Scientist: The target is a bacterial DUF2914 domain-containing protein.

Target sequence: MIILTGEQMFTIIGSMAIEIDEPIKVGAVFSRGEVRPVWFSWKGRQVKIKETAFTWKSREGRAVILHFSVTDGQGLYEVCYNKESLGWRITKSEEQ

Starting nanobody, numbered sequentially: EVQLAESGGGLVEPGGSLRLSCAASGRTISDYAMGWGRQAPGKQRELVATILTSGQIYYVDSVKGRFTISRDNAKNTVYLQMNSLKPEDTAVYYCNANRTSDDGFLLDSWGQGTQVTVSS

Structure prediction before any mutation:
Amino acid sequence: MIILTGEQMFTIIGSMAIEIDEPIKVGAVFSRGEVRPVWFSWKGRQVKIKETAFTWKSREGRAVILHFSVTDGQGLYEVCYNKESLGWRITKSEEQ
Amino acid sequence: EVQLAESGGGLVEPGGSLRLSCAASGRTISDYAMGWGRQAPGKQRELVATILTSGQIYYVDSVKGRFTISRDNAKNTVYLQMNSLKPEDTAVYYCNANRTSDDGFLLDSWGQGTQVTVSS
Repeated sequence: MIILTGEQMFTIIGSMAIEIDEPIKVGAVFSRGEVRPVWFSWKGRQVKIKETAFTWKSREGRAVILHFSVTDGQGLYEVCYNKESLGWRITKSEEQ
Repeated sequence: EVQLAESGGGLVEPGGSLRLSCAASGRTISDYAMGWGRQAPGKQRELVATILTSGQIYYVDSVKGRFTISRDNAKNTVYLQMNSLKPEDTAVYYCNANRTSDDGFLLDSWGQGTQVTVSS
């Protein structure tokens, strides 16, 4: 593996996109059955979402999971919302 | 509301190249974070590349150095140049457009997808 300048290529061995699975507090807008996260709290700090880069859905059993790739202008994060449990989790972090 | 149509998928040998196009209509793509996702059989969909409204570009690590996302606002089209293709890149590739409306709604649009198969 060639190590390049991007922030996600910080080690000789591999990428720095980190797989996670932690509950988080999220401020979100709910309107017409749609959900948009606006901020979340993680590791003792609040991350303000500047833009949503990508969205998709998955299922865990009966639960529909909404996934959001979001940025605060510094890094890219994946957060998800379980429409059954009504809980939010962070699943990926890739800081720049 | 923007509508998206992908094209350029196909069958290619390992090491080959393809260029995907995402033609948009209804609104200008300059207002959107434009991205490409992919989904292999039995796998969850993953982000491949995105170009934000700011012009910032992100790639998933597995495609860095091989794939290039670009946009042509005059043609209202987003491209994904895919070089040095590997069998692991085999998937349906989807174009995605996201923006936040003035009223605070997250507006997302998806294309129908285009199949890319990398096989000898």

Colleague: All structures and binding effects here are predictions from evaluating modelled interfaces, not measurements.

Scientist: The first step is N98R in the binder's CDR3, where asparagine lightly brushes target T52 through T55. What happens?

Colleague: It is expected to reduce affinity. Arginine only grazes T52 through F54, and binder A33 and T100 lose their contacts with target E51 and R36. The longer side chain may unsettle its neighbours without finding a partner. We keep the starting design.

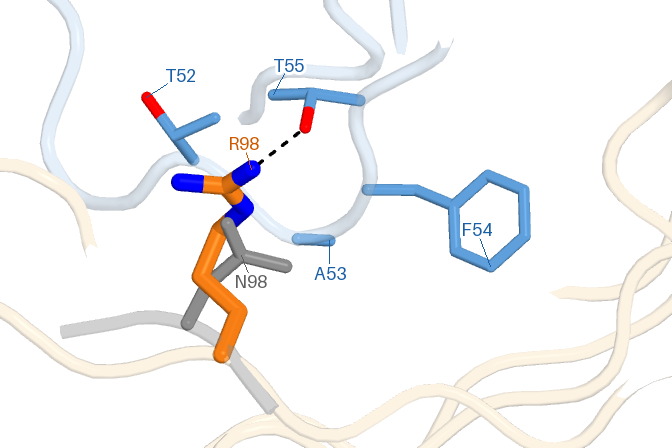
Binder N98R beside target T52 through T55, with the old side chain gray, the new one orange and target residues blue. These views use one predicted model apiece and draw its polar contacts as dashes; the text goes by what most predictions agree on, which may be fewer bonds.

Scientist: And L52H in CDR2? The leucine rests against target E51, A53 and T71.

Colleague: That is predicted to be neutral. Histidine keeps those contacts and hydrogen-bonds to E51, but binder D108 loses its bond to target T55. Gains and losses may cancel, and leucine stays.

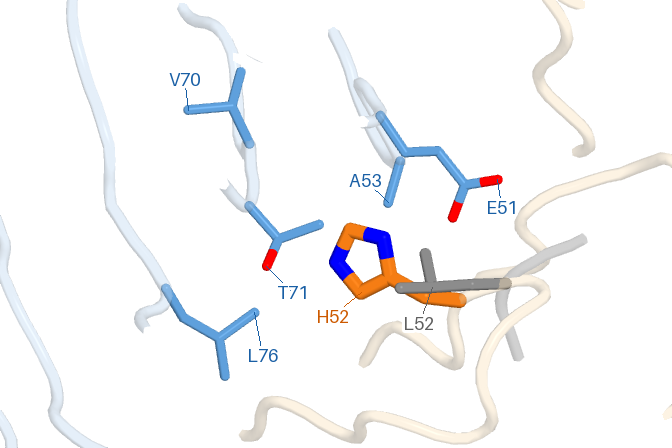
Binder L52H with target E51, A53, T71 and L76.

Scientist: What about D103E, at a CDR3 position with no lasting target contact?

Colleague: Affinity is expected to stay about the same. Glutamate preserves the charge and makes no steady contact either. A bond appears between binder Q56 and the backbone of target G73, to no evident benefit, so the substitution is set aside.

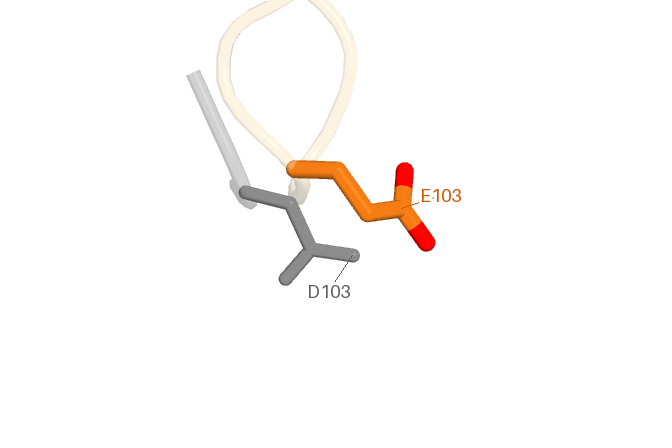
Binder D103E, with no target residue near enough to draw.

Scientist: Next door, binder G104 hydrogen-bonds through its backbone to target R36. How does G104D fare?

Colleague: The prediction is neutral. Aspartate retains the backbone bond and adds a salt bridge to R36. Pairing charges means shedding some of their bound water, which may cancel the reward. Glycine remains.

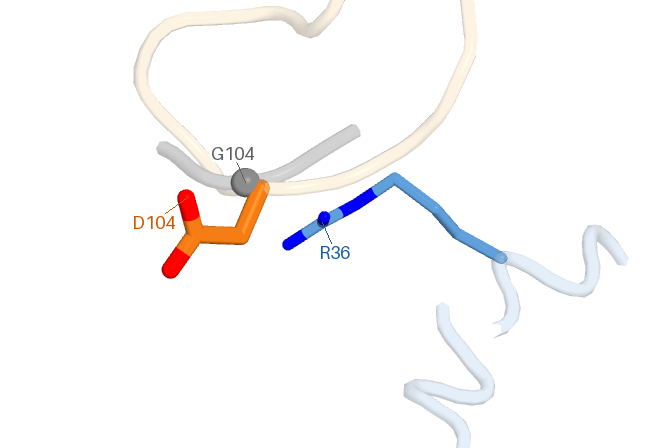
Binder G104D with target R36.

Scientist: Back at the binder leucine touching target E51, A53 and T71, what does L52R do?

Colleague: It is predicted to be deleterious. Arginine lies against E51 and T71 but loses A53, and forms no salt bridge with the glutamate. Leucine and histidine both reach A53, so a more compact side chain probably fits better.

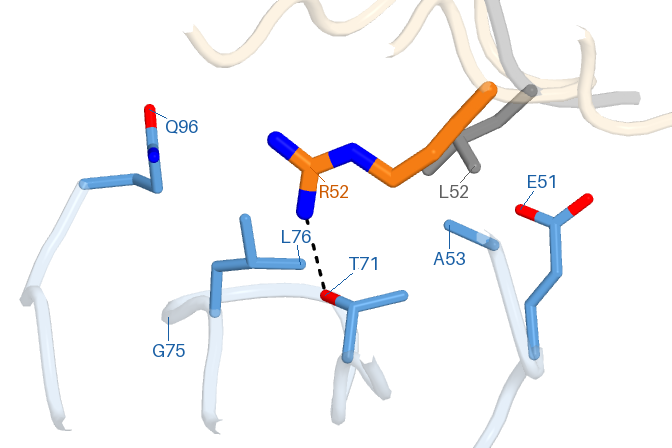
Binder L52R with target E51, A53, T71 and L76.

Scientist: In CDR1, alanine 33 also touches target E51. What about A33K?

Colleague: That is expected to reduce affinity sharply. Lysine contacts E51 and T52, but binder T53 loses all contact with E51, including its backbone and side-chain hydrogen bonds. The lysine probably crowds out that arrangement, and new contacts elsewhere don't compensate.

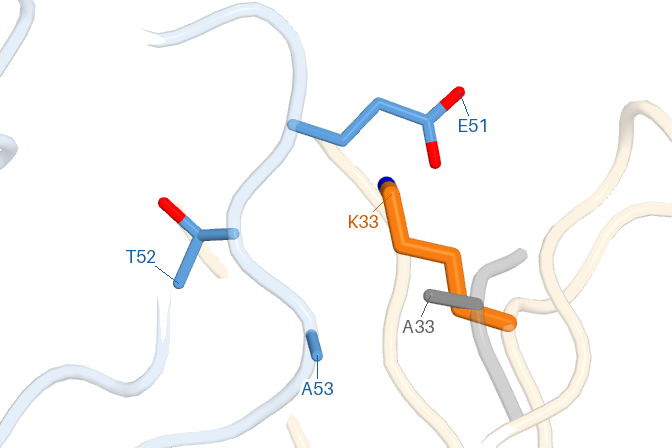
Binder A33K with target E51, T52 and A53.

Scientist: Then comes D108S in CDR3, where aspartate hydrogen-bonds to target T55.

Colleague: This substitution is expected to enhance affinity, and it enters the working design. Serine keeps the bond. Binder T50 and N96 gain hydrogen bonds to the backbone of target A53 and T55, respectively, and binder N98 settles against target T52. A small, uncharged hydroxyl may let the binder sit more snugly along this strand.

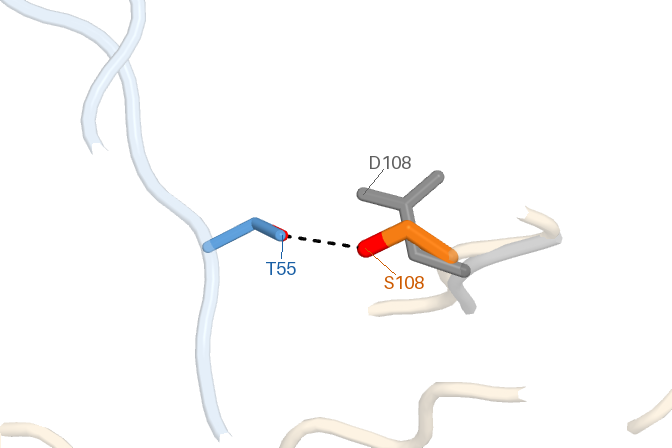
Binder D108S with target T55.

Scientist: How about Q56K in CDR2? The glutamine only skims target G73.

Colleague: It is predicted to be neutral. Lysine hydrogen-bonds to the G73 backbone, while binder Y58 loses contact with target G75. A bond from a flexible side chain may be worth little here, so glutamine stays.

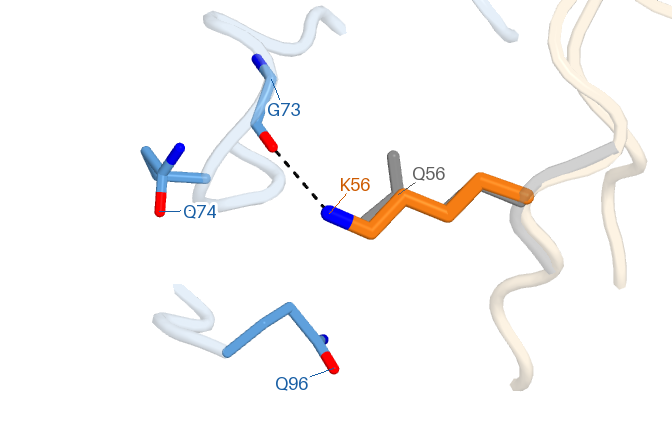
Binder Q56K with target G73, Q74 and Q96.

Scientist: This step combines M34V in CDR1 with D103E in CDR3. Neither original residue has a steady target contact.

Colleague: The pair is predicted to be beneficial, and both join the working design. Valine just grazes target A53, and glutamate remains out of contact. Binder R45 gains contact with target F54, while binder K64 loses its salt bridge to target E94. These changes don't readily explain the gain. The earlier neutral prediction for D103E points toward valine, but that was a different background, and M34V is never tried alone.

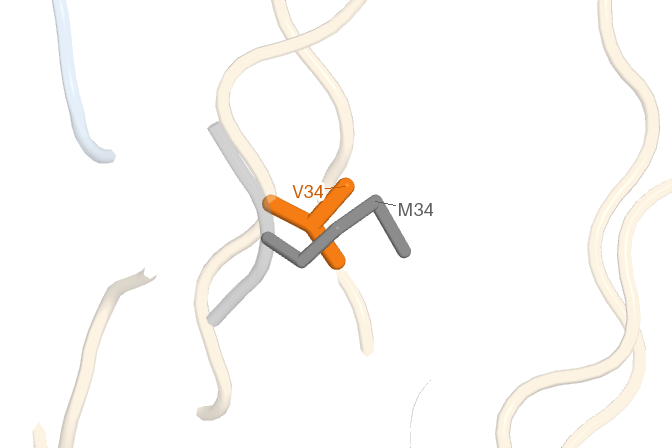
Binder M34V, with no target residue close enough to show.

Scientist: Leucine 106 in CDR3 nestles against target R36, T52 and F68. What does L106W bring?

Colleague: It is expected to reduce affinity greatly. Tryptophan touches E34, R36 and T52 but loses F68, while binder N98 and F105 lose target T52 and V29, respectively. The broad ring probably cannot fit where leucine does.

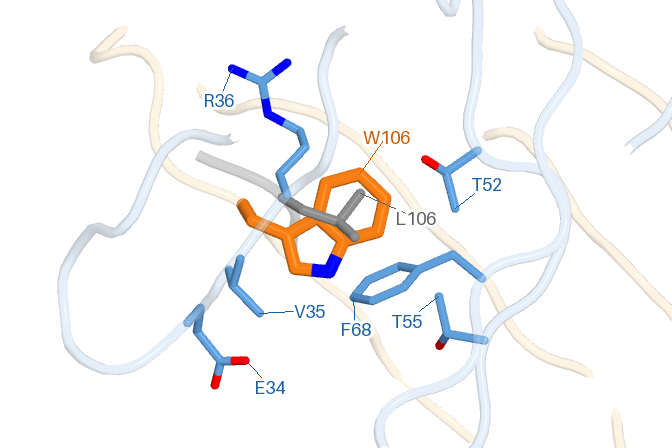
Binder L106W with target E34, R36, T52 and F68.

Scientist: What about G104S with F105Y? In the binder, glycine's backbone bonds to target R36, and phenylalanine lies against target V29 and S31.

Colleague: Together they are predicted to be neutral, and neither is kept. Serine preserves the backbone bond, which needs no particular side chain. Tyrosine touches S31, R32 and E34 but leaves V29, apparently an even trade.

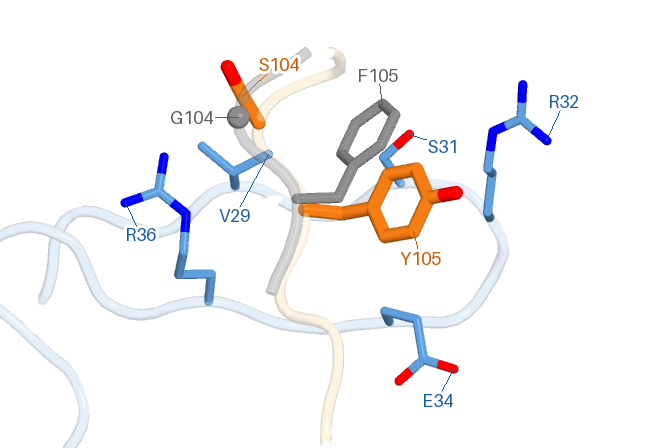
Binder G104S and F105Y with target V29, S31, R32, E34 and R36.

Scientist: And F105T by itself, replacing that same binder ring beside target V29 and S31?

Colleague: That is expected to enhance affinity, so the working design takes it. Threonine hydrogen-bonds to S31 and rests against E34, and binder N98 gains a bond to target T55. This largely polar patch seems to suit a short hydroxyl-bearing side chain better than an aromatic ring.

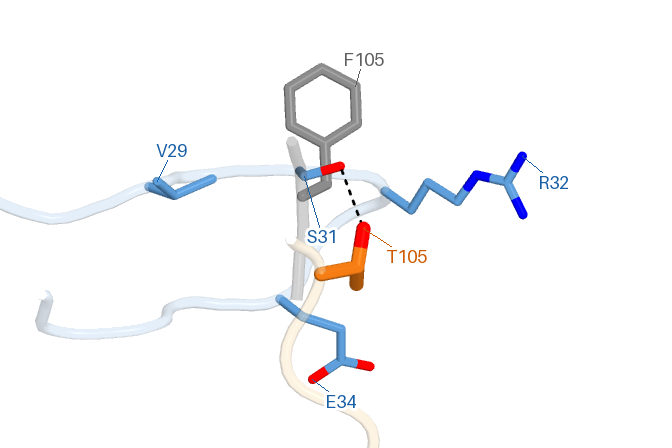
Binder F105T with target V29, S31, R32 and E34.

Scientist: Glycine 35 in CDR1 makes only glancing contact with target A53 and F54. What happens with G35R?

Colleague: It is predicted to be strongly deleterious. The variant has no reliably modelled binding position, so its contacts can't be interpreted. Plausibly, there is no room for arginine where glycine approaches the target strand.

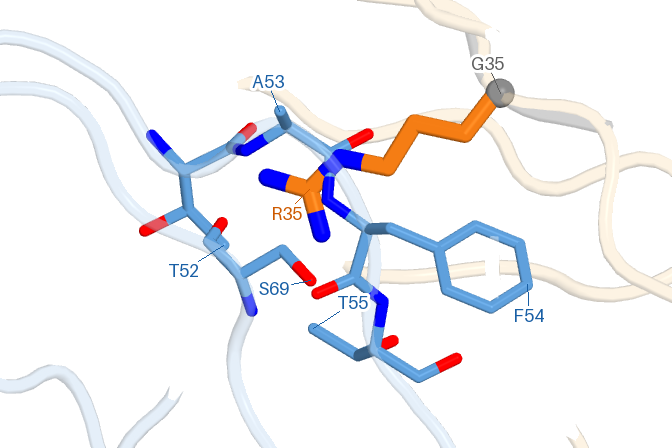
Binder G35R laid onto the earlier design's pose, with target T52 through T55 and S69.

Scientist: Now take Y58W in CDR2 with N98D in CDR3. Tyrosine touches target L76, while asparagine touches target T52 and hydrogen-bonds to T55.

Colleague: Affinity is expected to be essentially unchanged. Tryptophan spreads across G75, L76 and Q96. Aspartate bonds to the backbone and side chain of T55 but leaves T52. More contact need not mean a better fit, though one substitution could be masking the other. Neither is adopted.

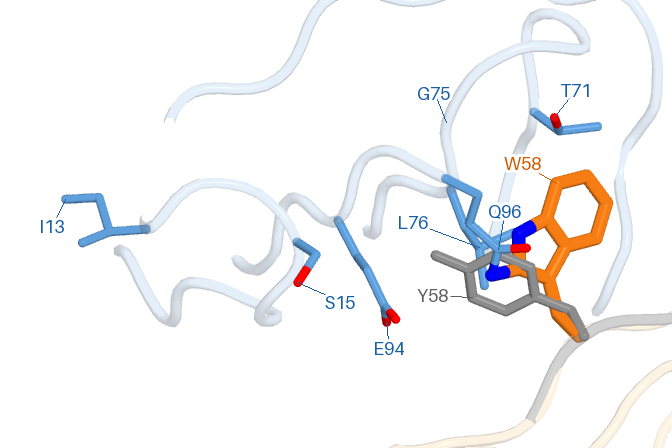
Binder Y58W with target G75, L76, E94 and Q96.

Scientist: What of G55Q in CDR2 with L106D in CDR3? The glycine has no steady target contact, and the leucine meets target R36, T52 and F68.

Colleague: That combination is expected to reduce affinity substantially. Glutamine finds no lasting partner. Aspartate touches R36 and hydrogen-bonds to T52 but loses F68, and binder T105 loses its bond to target S31. Losing F68 echoes L106W and suggests that leucine's greasy, branched shape matters, although G55Q may share the blame.

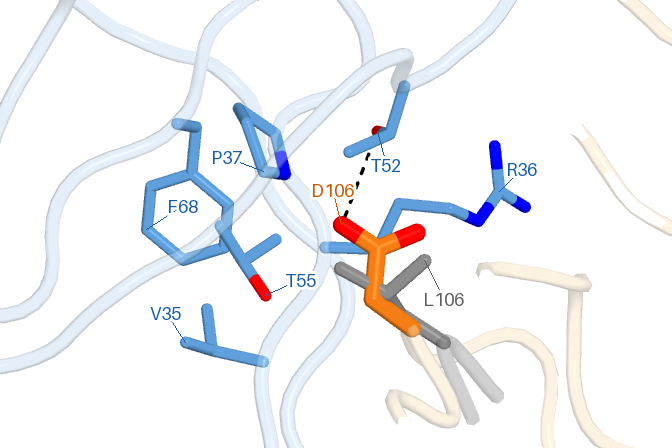
Binder L106D with target R36, T52, T55 and F68.

Scientist: How do T50G in CDR2 and T100A in CDR3 fare together? These threonines touch target A53 and R36, respectively.

Colleague: They are predicted to be deleterious. Alanine still reaches R36, but glycine makes no steady contact. Binder G35 gains a backbone bond with target A53, yet binder L52 loses A53, and binder N98 and T105 lose their bonds to target T55 and S31. Trimming these side chains may remove support for the loops, but their effects can't be separated.

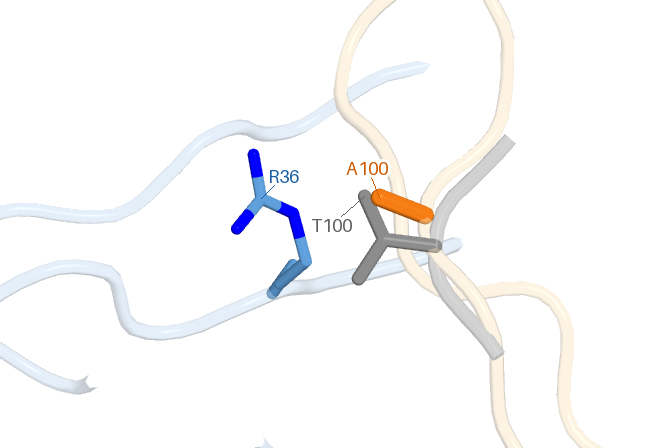
Binder T100A with target R36.

Scientist: Binder serine 108 hydrogen-bonds to target T55. What does S108L do?

Colleague: It is expected to reduce affinity markedly. Leucine touches T55, but its side chain cannot hydrogen-bond. Binder N96 and N98 also lose bonds to T55, and binder T105 trades its bond to target S31 for one to E34. With serine ahead of both aspartate and leucine, this position seems to favor something small, polar and uncharged.

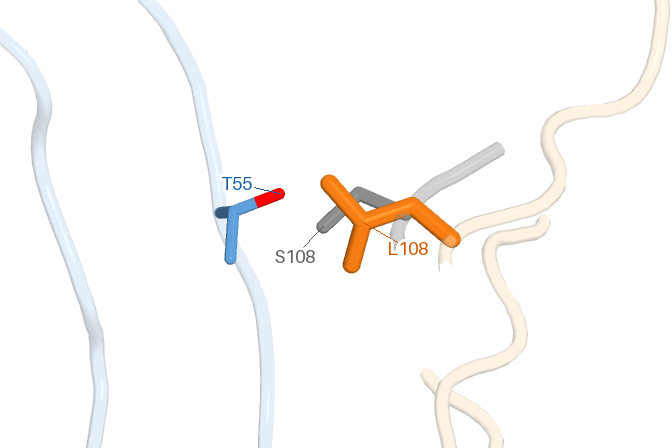
Binder S108L with target T55.

Scientist: And T105P, where the binder's threonine bonds to target S31 and touches E34?

Colleague: That is predicted to be highly deleterious. Proline touches both residues but lacks the hydrogen bond. Binder A33 loses target E51, and binder N98 loses its bond to target T55. Phenylalanine lacked the S31 bond too, so proline's constraint on the backbone may add to the cost. Threonine stays.

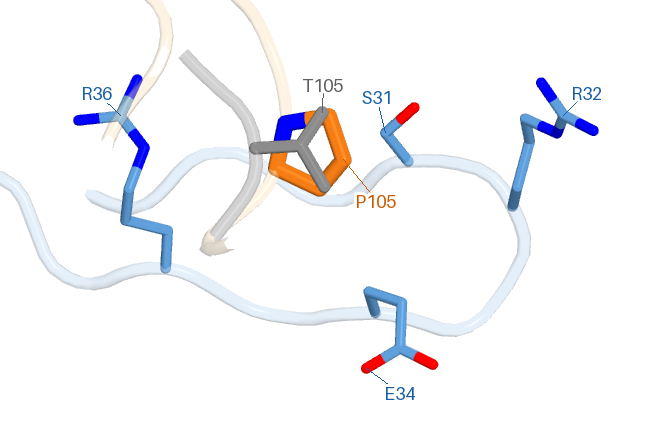
Binder T105P with target S31, R32, E34 and R36.

Scientist: Which design comes out best overall?

Colleague: The working design carrying M34V, D103E, F105T and D108S. It is expected to have much higher affinity than the start, and its interface is modelled with confidence.

Final sequence: EVQLAESGGGLVEPGGSLRLSCAASGRTISDYAVGWGRQAPGKQRELVATILTSGQIYYVDSVKGRFTISRDNAKNTVYLQMNSLKPEDTAVYYCNANRTSDEGTLLSSWGQGTQVTVSS

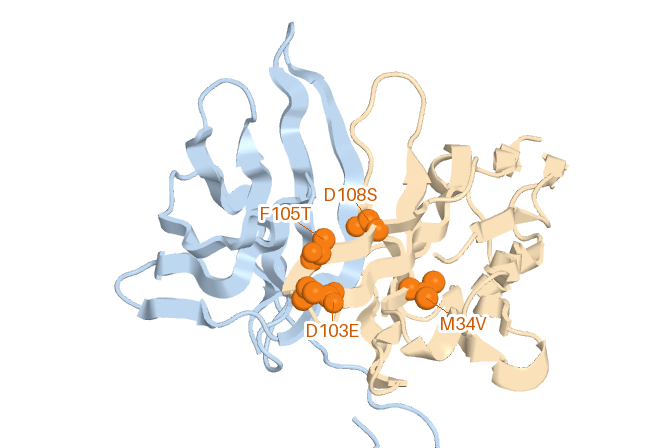
The whole final complex, with the target pale blue, the binder pale orange and side chains that differ from the start as orange spheres.

Scientist: So what does this target want from a binder?

Colleague: The predictions favor a close fit along the target strand from E51 to W56. At one end, binder T53 hydrogen-bonds to target E51, with a small A33 nearby, while binder T50 and L52 cover target A53. Further along, target T55 favors polar partners: binder N96, N98 and especially a small, uncharged S108. Framework residues Q44, R45 and L47 cover the target's aromatic F54 and W56, and W110 meets target T55, though none of these framework positions is varied.

At the neighbouring patch, the predictions favor a short hydroxyl at binder 105 for target S31, a backbone bond from binder 104 to target R36, and leucine at binder 106 to reach target F68. Valine at binder 34 accompanies a predicted gain, without a clear structural explanation.

They disfavor long, positive side chains at binder 33, 35, 52 and 98, tryptophan at 106, proline at 105 and leucine at 108. An added salt bridge or hydrogen bond does not by itself promise a predicted gain. The models favor side chains that fit while leaving their neighbours' bonds to target E51, T55 and S31 intact.